# Reworking a minibinder against YbeY, swap by swap

The target is YbeY, a bacterial endoribonuclease involved in ribosomal RNA maturation. The site spans several β-strands, one side of a helix and the neighbouring loops, and it mixes exposed hydrophobic side chains with polar and charged ones.

Target sequence: MPILISNKQKTIRIDRRKIRKKAEKFLRDLAHPDAELSILFVNDEEITRLNELYLKRSGPTNVISFPMYSPDLSSIHPEILGDVVISMETASREAEQEAISLEAKTDWLLVHGILHLLGYDHEKAKDARIMFKKEKELLDLLRRK

Starting binder, a 63-residue minibinder: DYFVQRYPSPEQREQVRIALEALAEPLPNDTGDPRIRRFRPLAGREVWLVFRGDEVEEVIFLR

Backbone model:
């Protein structure tokens, strides 16, 4: 099962093997152990470009998900979830502002991005509660091992 | 050695198009079919978008 990790920023060191193992653990708990996923780490310049050009939103953001998944389509094809794009510069600033480690912030962004690929959202209050509960459950998996 | 994903809504097909245009490497269209645009996404699996006019009609994943 391919979880591909790309790092296109040089300011902040990324432990790709640790990120892959976390993503694999999340996908197993979500009942998608064989899903295909890519995770891309970028700087503010690149994520701003993606946000403005493809999502019509201004400025940098912490994470963008580009979903390719549809649960309605098939049980006989490889599950292709899509891409999670994380700005390490925005993540670092937000971790400082929130007084948490960059690792904790990155873990949250990864979980958040994966859940969006799977169709979770937080537009309505009920959906936000469900998504937040799932995020907490997944992050708690990291504390057990 | 391919499969077709028939996304049920135009919105989902547009989301796939956006993902490929944003992140995938476009490949030359040497298929002989002008409706096809080829991409190699970060995951490496080649993907074809088949257009009807300006709308994506099918998504084909290779290998």
């Amino acid at each position: 099962m391919p979880i591909l990790i790309s790092n296109k920023q040089k300011t902040i060191r990324i432990d790709r093997r640790k990120i892959r193992k976390k993503a694999e653990k999340f996908l197993r708990d979500l009942a998608h152990p064989d899903a295909e996923l890519s995770i891309l780490f970028v700087n503010d310049e690149e994520i701003t470009r993606l946000n403005e050009l493809y999502l019509k939103r201004s400025g940098p953001t912490n994470v963008i998900s580009f979903p390719m998944y549809s649960p309605d389509l098939s049980s006989i094809h490889p599950e292709i979830l899509g891409d999670v794009v994380i700005s390490m510069e925005t993540a670092s600033r937000e971790a400082e502002q929130e007084a948490i480690s960059l690792e904790a912030k990155t873990d949250w962004l990864l979980v958040h991005g994966i859940l969006h690929l799977l169709g979770y959202d937080h537009e309505k209050a009920k959906d936000a509660r469900i998504m937040f509960k799932k995020e907490k459950e997944l992050l708690d998996l990291l504390r057990r091992k | 050695d391919y499969f077709v994903q028939r996304y049920p809504s135009p919105e989902q097909r547009e989301q796939v198009r956006i993902a490929l245009e944003a992140l995938a490497e476009p490949l030359p269209n040497d298929t002989g079919d002008p409706r096809i645009r080829r991409f190699r996404p970060l995951a490496g699996r080649e993907v074809w978008l088949v257009f009807r006019g300006d709308e994506v009609e099918e998504v084909i994943f290779l290998r």

All the structures here are computer models, and every effect on binding is predicted from them, not measured. Each round makes a swap or two in the working design, meaning the best design so far, and is judged against it.

## The binder's first helix and the target's F66

Round 1 swaps A19→V in the binder's first helix, which the prediction suggests may make it a less potent binder than the starting design. A19 rests against the target's F66, whereas the valine version has no reliably modelled position on the target. There are no new contacts to read, but a reasonable inference is that a β-branched side chain is too bulky where the helix passes over that ring. Alanine stays.

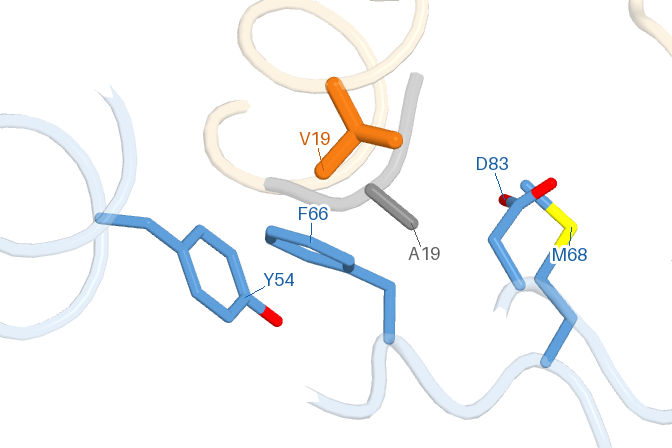
The binder's A19→V swap near the target's Y54, F66, M68 and D83, with the old side chain in gray, the new one in orange and target residues in blue. These views use one predicted model apiece and draw its polar contacts as dashes; the discussion ignores those that don't recur across predictions.

Round 2 tries A19→G, flagged in the prediction as probably tighter than the working design. Glycine only grazes the target's F66, and the binder's L42 loses its contact with the target's L40, so added packing is not the explanation. Taken with the valine result, this suggests that space at position 19 is scarce and the helix sits more comfortably with no side chain there. G19 is carried forward.

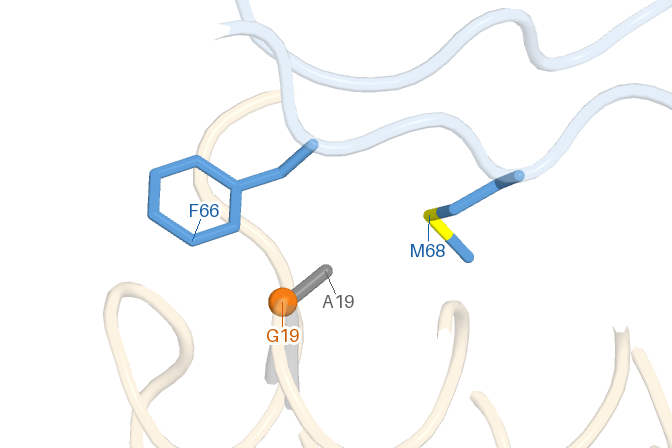
The binder's A19→G swap beside the target's F66 and M68.

Round 3 pairs E21→D with L23→R in the same helix, and the pair is predicted to be strongly detrimental to binding. In the working design, the backbone of E21 hydrogen-bonds to the target's Y54, while L23 lies against the target's L50, F66 and D83. The variant cannot be placed with confidence. Putting a charge into a mostly hydrophobic patch is a plausible cause, but aspartate is also a poorer helix former than glutamate, and this round cannot separate the two. Neither is kept.

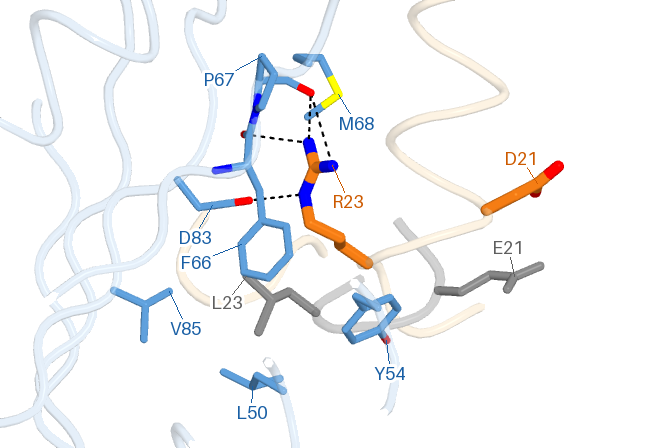
The binder's E21→D and L23→R swaps, with target residues including L50, Y54, F66, D83 and V85.

## The binder loop facing the target's strands

Round 4 makes L42→R in a binder loop, and the modelled hold on the target is neither firmer nor looser than the working design's. Leucine only skims the target's L4, S38, L40 and D83. Arginine reaches the target's S6 for a hydrogen bond but brings its positive charge near the target's K8, so gain and cost may cancel. Elsewhere, the binder's Q5 picks up the target's I76, and the binder's P8 leaves the target's D72. The working design keeps leucine.

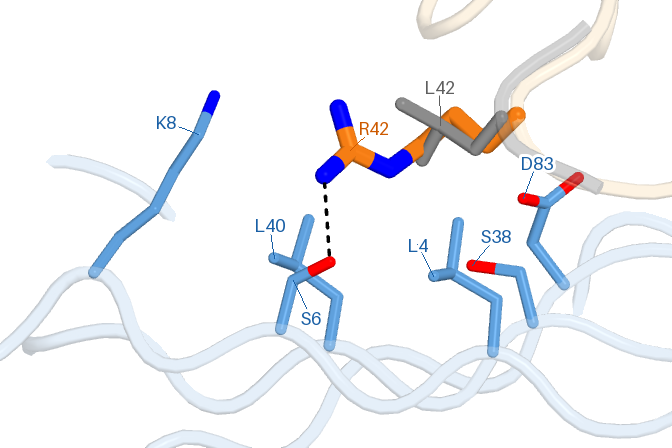
The binder's L42→R swap among the target's L4, S6, K8, S38, L40 and D83.

Round 5 moves next door with A43→L, which may give a more potent binder, going by the prediction. Alanine already touches the target's L37 and S38. Leucine keeps both and extends to the target's E36, whose side chain offers a hydrocarbon stretch beneath its charged tip. The likely benefit is that a larger nonpolar group covers surface that alanine leaves open. L43 joins G19 in the working design.

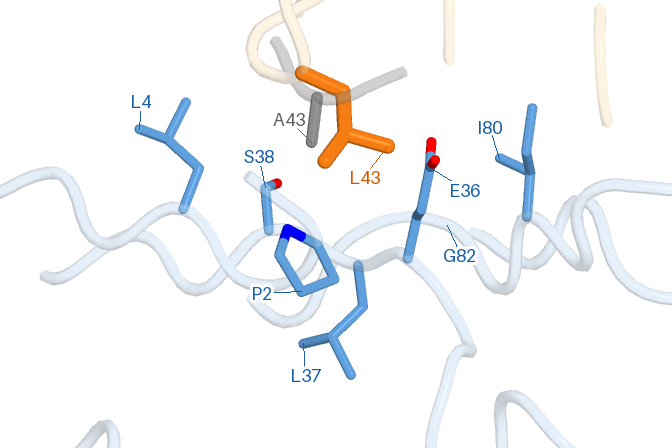
The binder's A43→L swap, with target residues including P2, L4, E36, L37 and S38.

## The hydrophobic surface around the target's F66 and M68

Round 6 tests L23→R alone, and the prediction flags it as probably far looser than the working design. Here the leucine nestles among the target's L50, F66, D83 and V85, and with arginine no dependable bound arrangement emerges. D83 might look like a salt-bridge partner, but its neighbours are nonpolar, and burying a long, charged side chain among them is probably too costly. This swap is therefore damaging even without the E21→D of round 3, and it is dropped.

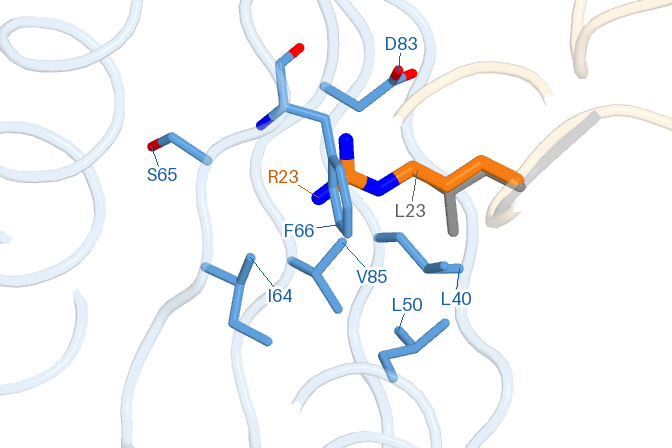
The binder's L23→R variant laid onto the earlier design's pose, with target residues including L50, F66, D83 and V85.

Round 7 combines I18→E in the first helix with L42→I in the loop, a pairing expected to be highly detrimental to binding. Beforehand, I18 leans on the target's Y54 and F66, and L42 on the target's S38 and L40. Afterwards the modelled complex is too uncertain to interpret. Glutamate is a poor match for aromatic faces, and isoleucine's branching could disturb the loop, so either or both may be responsible. Both are discarded.

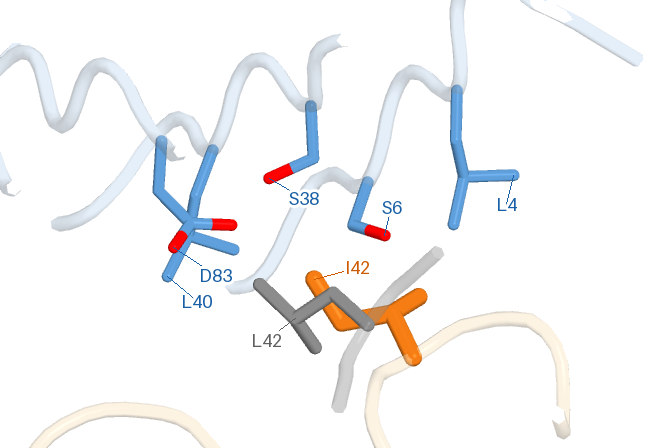
The binder's L42→I swap, with the variant laid onto the earlier design's pose, near the target's L4, S6, S38, L40 and D83.

Round 8 puts F61→Y in the binder's fourth strand, and its predicted hold is looser than the working design's. Both rings contact the target's M68 and I80, so the local contacts do not explain the difference. The losses appear elsewhere: the binder's P8, L20 and L23 come away from the target's D72, M68 and V85, respectively. Perhaps accommodating the hydroxyl shifts the binder. Phenylalanine is retained.

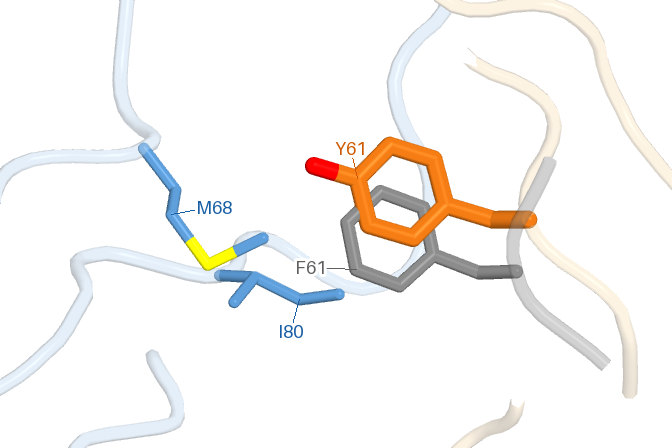
The binder's F61→Y swap next to the target's M68 and I80.

Round 9 tries F61→D, which may also leave the binder less potent, according to the model. Aspartate gives up the target's M68 and hardly reaches I80. The binder's E21 gains some packing against the target's Y54, but the binder's F3, L20 and L23 lose the target's P78, M68 and V85, respectively. Both replacements at 61 add polarity, which suggests that this methionine and isoleucine surface prefers a purely hydrophobic partner. F61 stays.

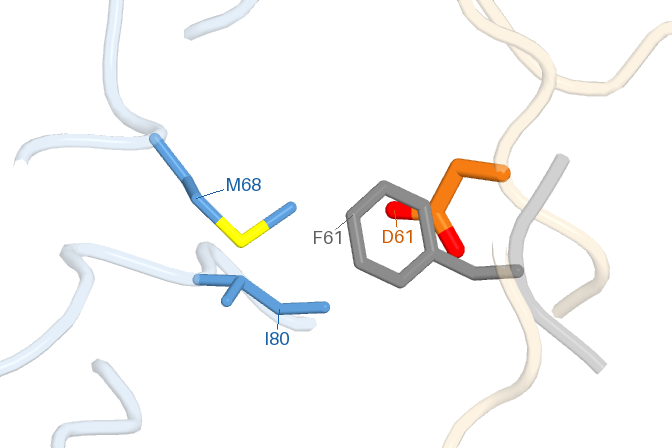
The binder's F61→D swap next to the target's M68 and I80.

Round 10 brings L23→W, flagged as probably much looser in predicted binding. Leucine fits against the target's L50, F66, D83 and V85, while the tryptophan variant finds no convincing way to dock. Being hydrophobic is apparently not enough here. Tryptophan and arginine are both larger than leucine, so limited room could account for both results. The swap is not taken up.

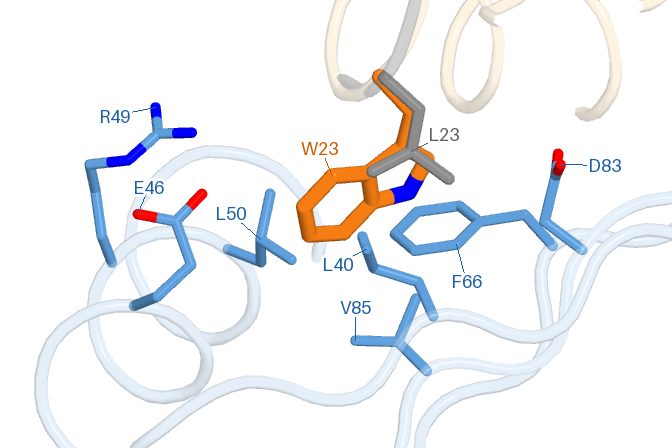
The binder's L23→W variant laid onto the earlier design's pose, with target residues including R49, L50, F66, D83 and V85.

## The binder's N-terminal segment and the target's long loop

Round 11 makes F3→G in the binder's first strand, and it is predicted to be detrimental to binding. The phenylalanine ring lies on the target's H77 and P78, whereas glycine makes no lasting contact. The binder's L20 also slips off the target's M68. Aromatic rings pair well with proline and histidine, so losing that patch is the likely cost, possibly along with a floppier strand. F3 remains.

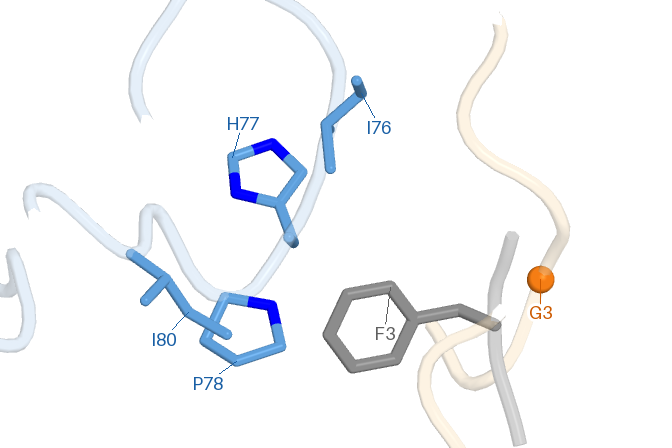
The binder's F3→G swap by the target's I76, H77, P78 and I80.

Round 12 swaps R6→W in the following binder loop, and judged against the working design, the computed hold is looser. Arginine only brushes the target's L73, and tryptophan does no more despite its large ring. The binder's Q5 gains the target's I76, but the binder's L20, L23 and L43 lose the target's M68, V85 and S38, respectively. The added bulk seems to find no pocket and may unsettle the fit elsewhere. Arginine is kept.

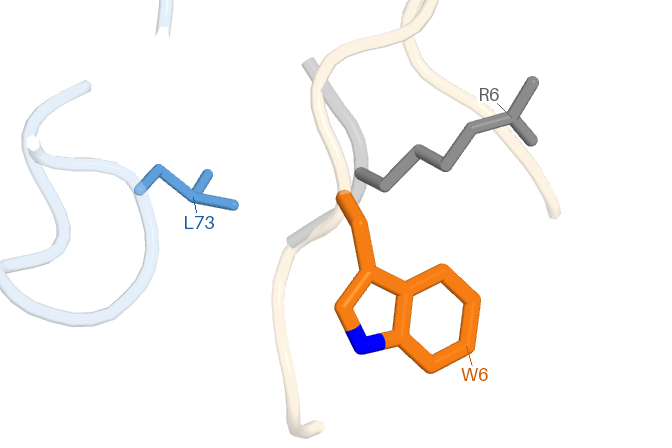
The binder's R6→W swap near the target's L73.

## Where the binder's helix meets the target's helix

Round 13 trims the first helix with I18→A, which the prediction says may leave the binder about equally potent. Isoleucine touches the target's Y54 and F66, and alanine retains only Y54. The binder's Q15 gains the target's P67, while the backbone hydrogen bond from the binder's E21 to Y54 disappears. The binder's A22 and L42 also lose the target's F66 and S38, respectively. The contacts do not readily explain an even result, but a large side chain at 18 appears dispensable. With nothing gained, I18 stays.

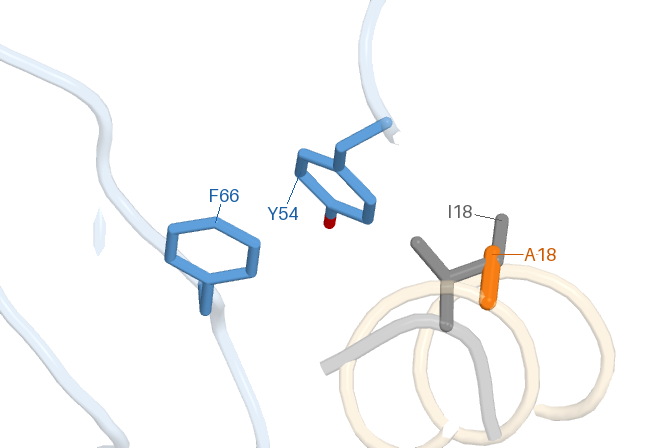
The binder's I18→A swap beside the target's Y54 and F66.

Round 14 tries L23→I, and the model flags it as probably looser than the working design. Isoleucine holds on to the target's L50 and F66 but no longer reaches D83 and V85. The two side chains are isomers, so shape is the likely issue: leucine branches farther from the backbone and can fill the deeper part of the patch. The penalty is milder than with arginine or tryptophan, but leucine is retained.

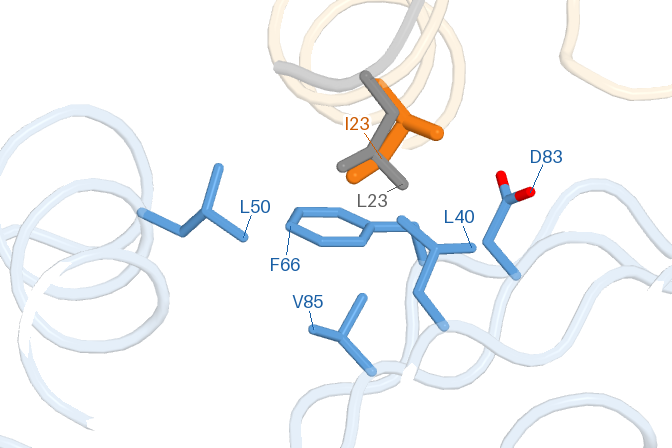
The binder's L23→I swap among the target's L40, L50, F66, D83 and V85.

Round 15 makes A22→L, which is expected to be beneficial for binding. Alanine sits against the target's Y54 and F66. Leucine instead engages L50, L53 and Y54, which form a hydrophobic face on the target's helix. There are costs: the binder's Q12 and E21 lose their hydrogen bonds to the target's S70 and Y54, and the binder's I18 leaves the target's F66. The broader helix-to-helix packing presumably outweighs them. L22 is carried forward with G19 and L43.

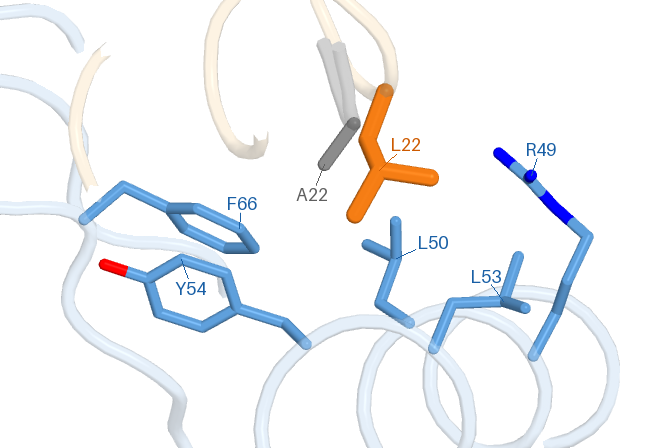
The binder's A22→L swap with the target's R49, L50, L53, Y54 and F66.

## The flanks near the target's K8 and L73

Round 16 repeats L42→R on this updated working design, and the predicted hold is much looser. Leucine contacts the target's L40. Arginine preserves that contact and adds hydrogen bonds to the target's S6 and S38, again with its charge close to K8. The binder's R6 also gains a backbone hydrogen bond to the target's S70. Repulsion may contribute, but the same charges meet in the neutral round 4, so the contacts do not account for the size of the drop. The effect seems to depend on the rest of the binder, and the working design is unchanged.

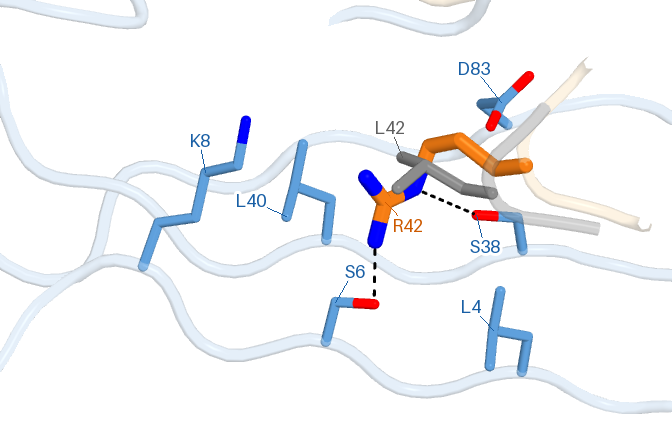
The binder's L42→R swap near the target's L4, S6, K8, S38, L40 and D83.

Round 17 places Q5→R in the first strand, which the prediction suggests may render the binder far less potent. Glutamine rests on the target's L73. Arginine keeps that, adds the target's I76 and hydrogen-bonds to the backbone of the target's P78. On contacts alone you would expect a gain. One possibility is that stripping water from a charged group beside these nonpolar residues costs more than the hydrogen bond returns. Glutamine stays.

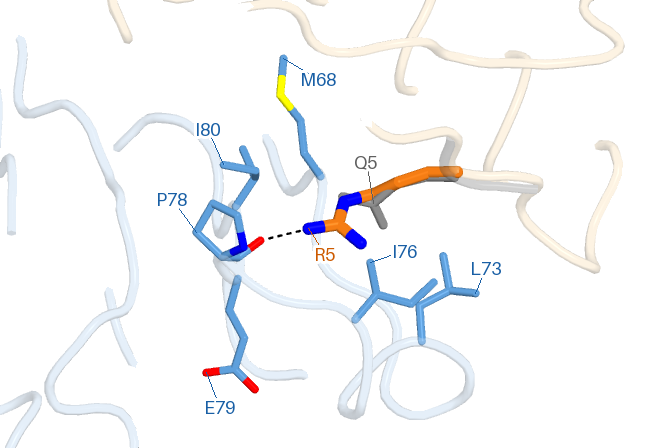
The binder's Q5→R swap, with target residues including L73, I76, P78 and E79.

Round 18 tries Q5→F, flagged as probably indistinguishable from the working design in predicted binding. Like arginine, phenylalanine keeps the target's L73 and adds I76, but it carries no charge. That fits the idea that charge, more than size, is arginine's problem here, although the extra hydrophobic contact brings no evident benefit. The swap is not adopted.

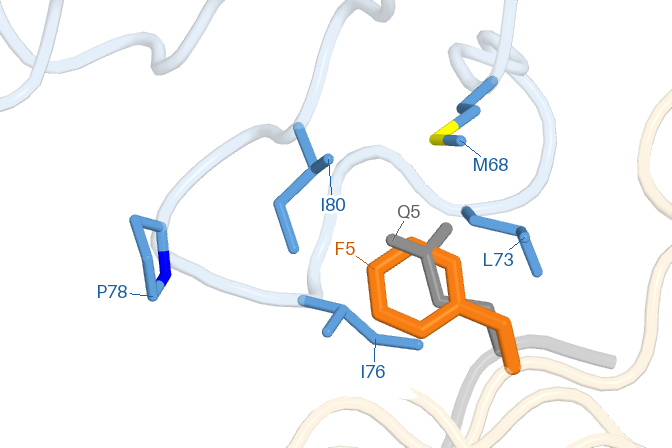
The binder's Q5→F swap by the target's M68, L73, I76, P78 and I80.

Round 19 combines P41→T in the binder's second strand with L42→R, and together they are predicted to be beneficial for binding. Proline has no consistent contact with the target, whereas threonine settles against the target's M68. R42 keeps leucine's contact with the target's L40 and hydrogen-bonds to S6, still near K8. The binder's L43 now also reaches the target's P2 and L4, the binder's Q5 hydrogen-bonds to the target's S74, and the binder's V16 lets go of M68.

Round 16 tests L42→R alone in this same background, so P41→T is what separates a large loss from a gain. Removing proline's backbone constraint may let the loop settle differently. Threonine is never tested alone, however, so it is unknown whether R42 helps or is merely tolerated. Both swaps are kept.

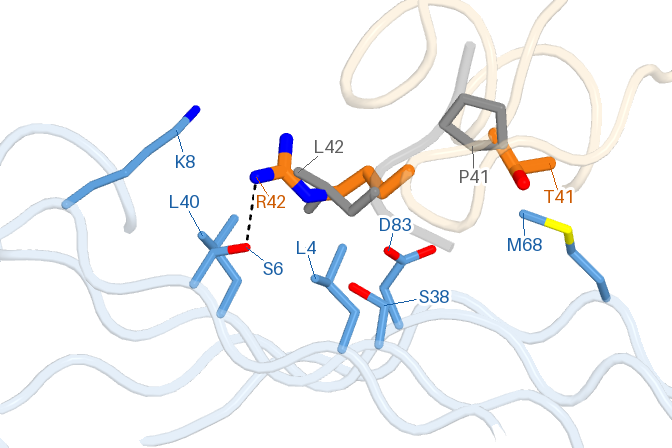
The binder's P41→T and L42→R swaps, with target residues including L4, S6, K8, L40 and M68.

## The interface as a whole

The best design overall carries A19→G, A22→L, P41→T, L42→R and A43→L. It is predicted to bind far better than the starting design, and its interface is modelled with confidence.

Final sequence: DYFVQRYPSPEQREQVRIGLELLAEPLPNDTGDPRIRRFRTRLGREVWLVFRGDEVEEVIFLR

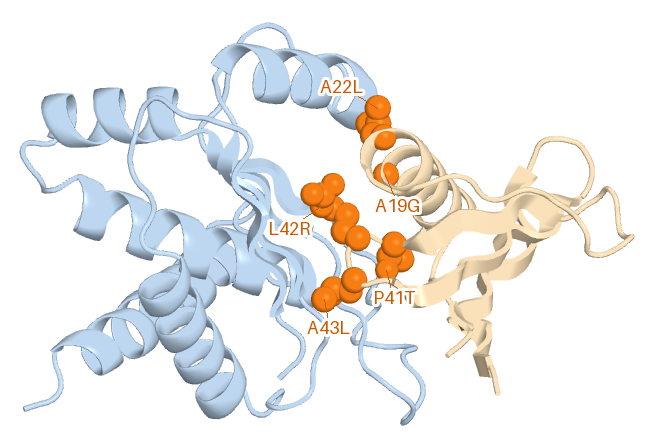
The whole final complex, with the target in pale blue, the binder in pale orange and the side chains that differ from the start as orange spheres.

The predictions favor a binder with closely fitted hydrophobic side chains at the center. Binder position 23, facing the target's L50, F66 and D83, does best with leucine among the residues tried. Leucine at 22 extends that packing across the target's L50, L53 and Y54, while position 19 favors glycine, the smallest option. Position 18 tolerates either isoleucine or alanine against the target's Y54.

Around that center, the predictions favor phenylalanine at binder position 61 for the target's M68 and I80, and at position 3 for the target's H77 and P78. Leucine at 43 covers the target's P2, L4, E36 and L37. Threonine at 41 and arginine at 42 are supported as a pair. The binder's Y7 hydrogen bond to the backbone of the target's M68, and its R45 salt bridge with the target's E36, appear in both the starting and final models, though neither is tested.

The predictions argue against extra bulk at binder position 19, a larger, charged or β-branched residue at 23, added polarity at 61 and loss of the ring at 3. They also disfavor tryptophan at 6, arginine at 5 and arginine at 42 while proline remains at 41. On this target, a new hydrogen bond is a poor guide to predicted binding, and a side chain that matches the available space and its polarity is the better bet.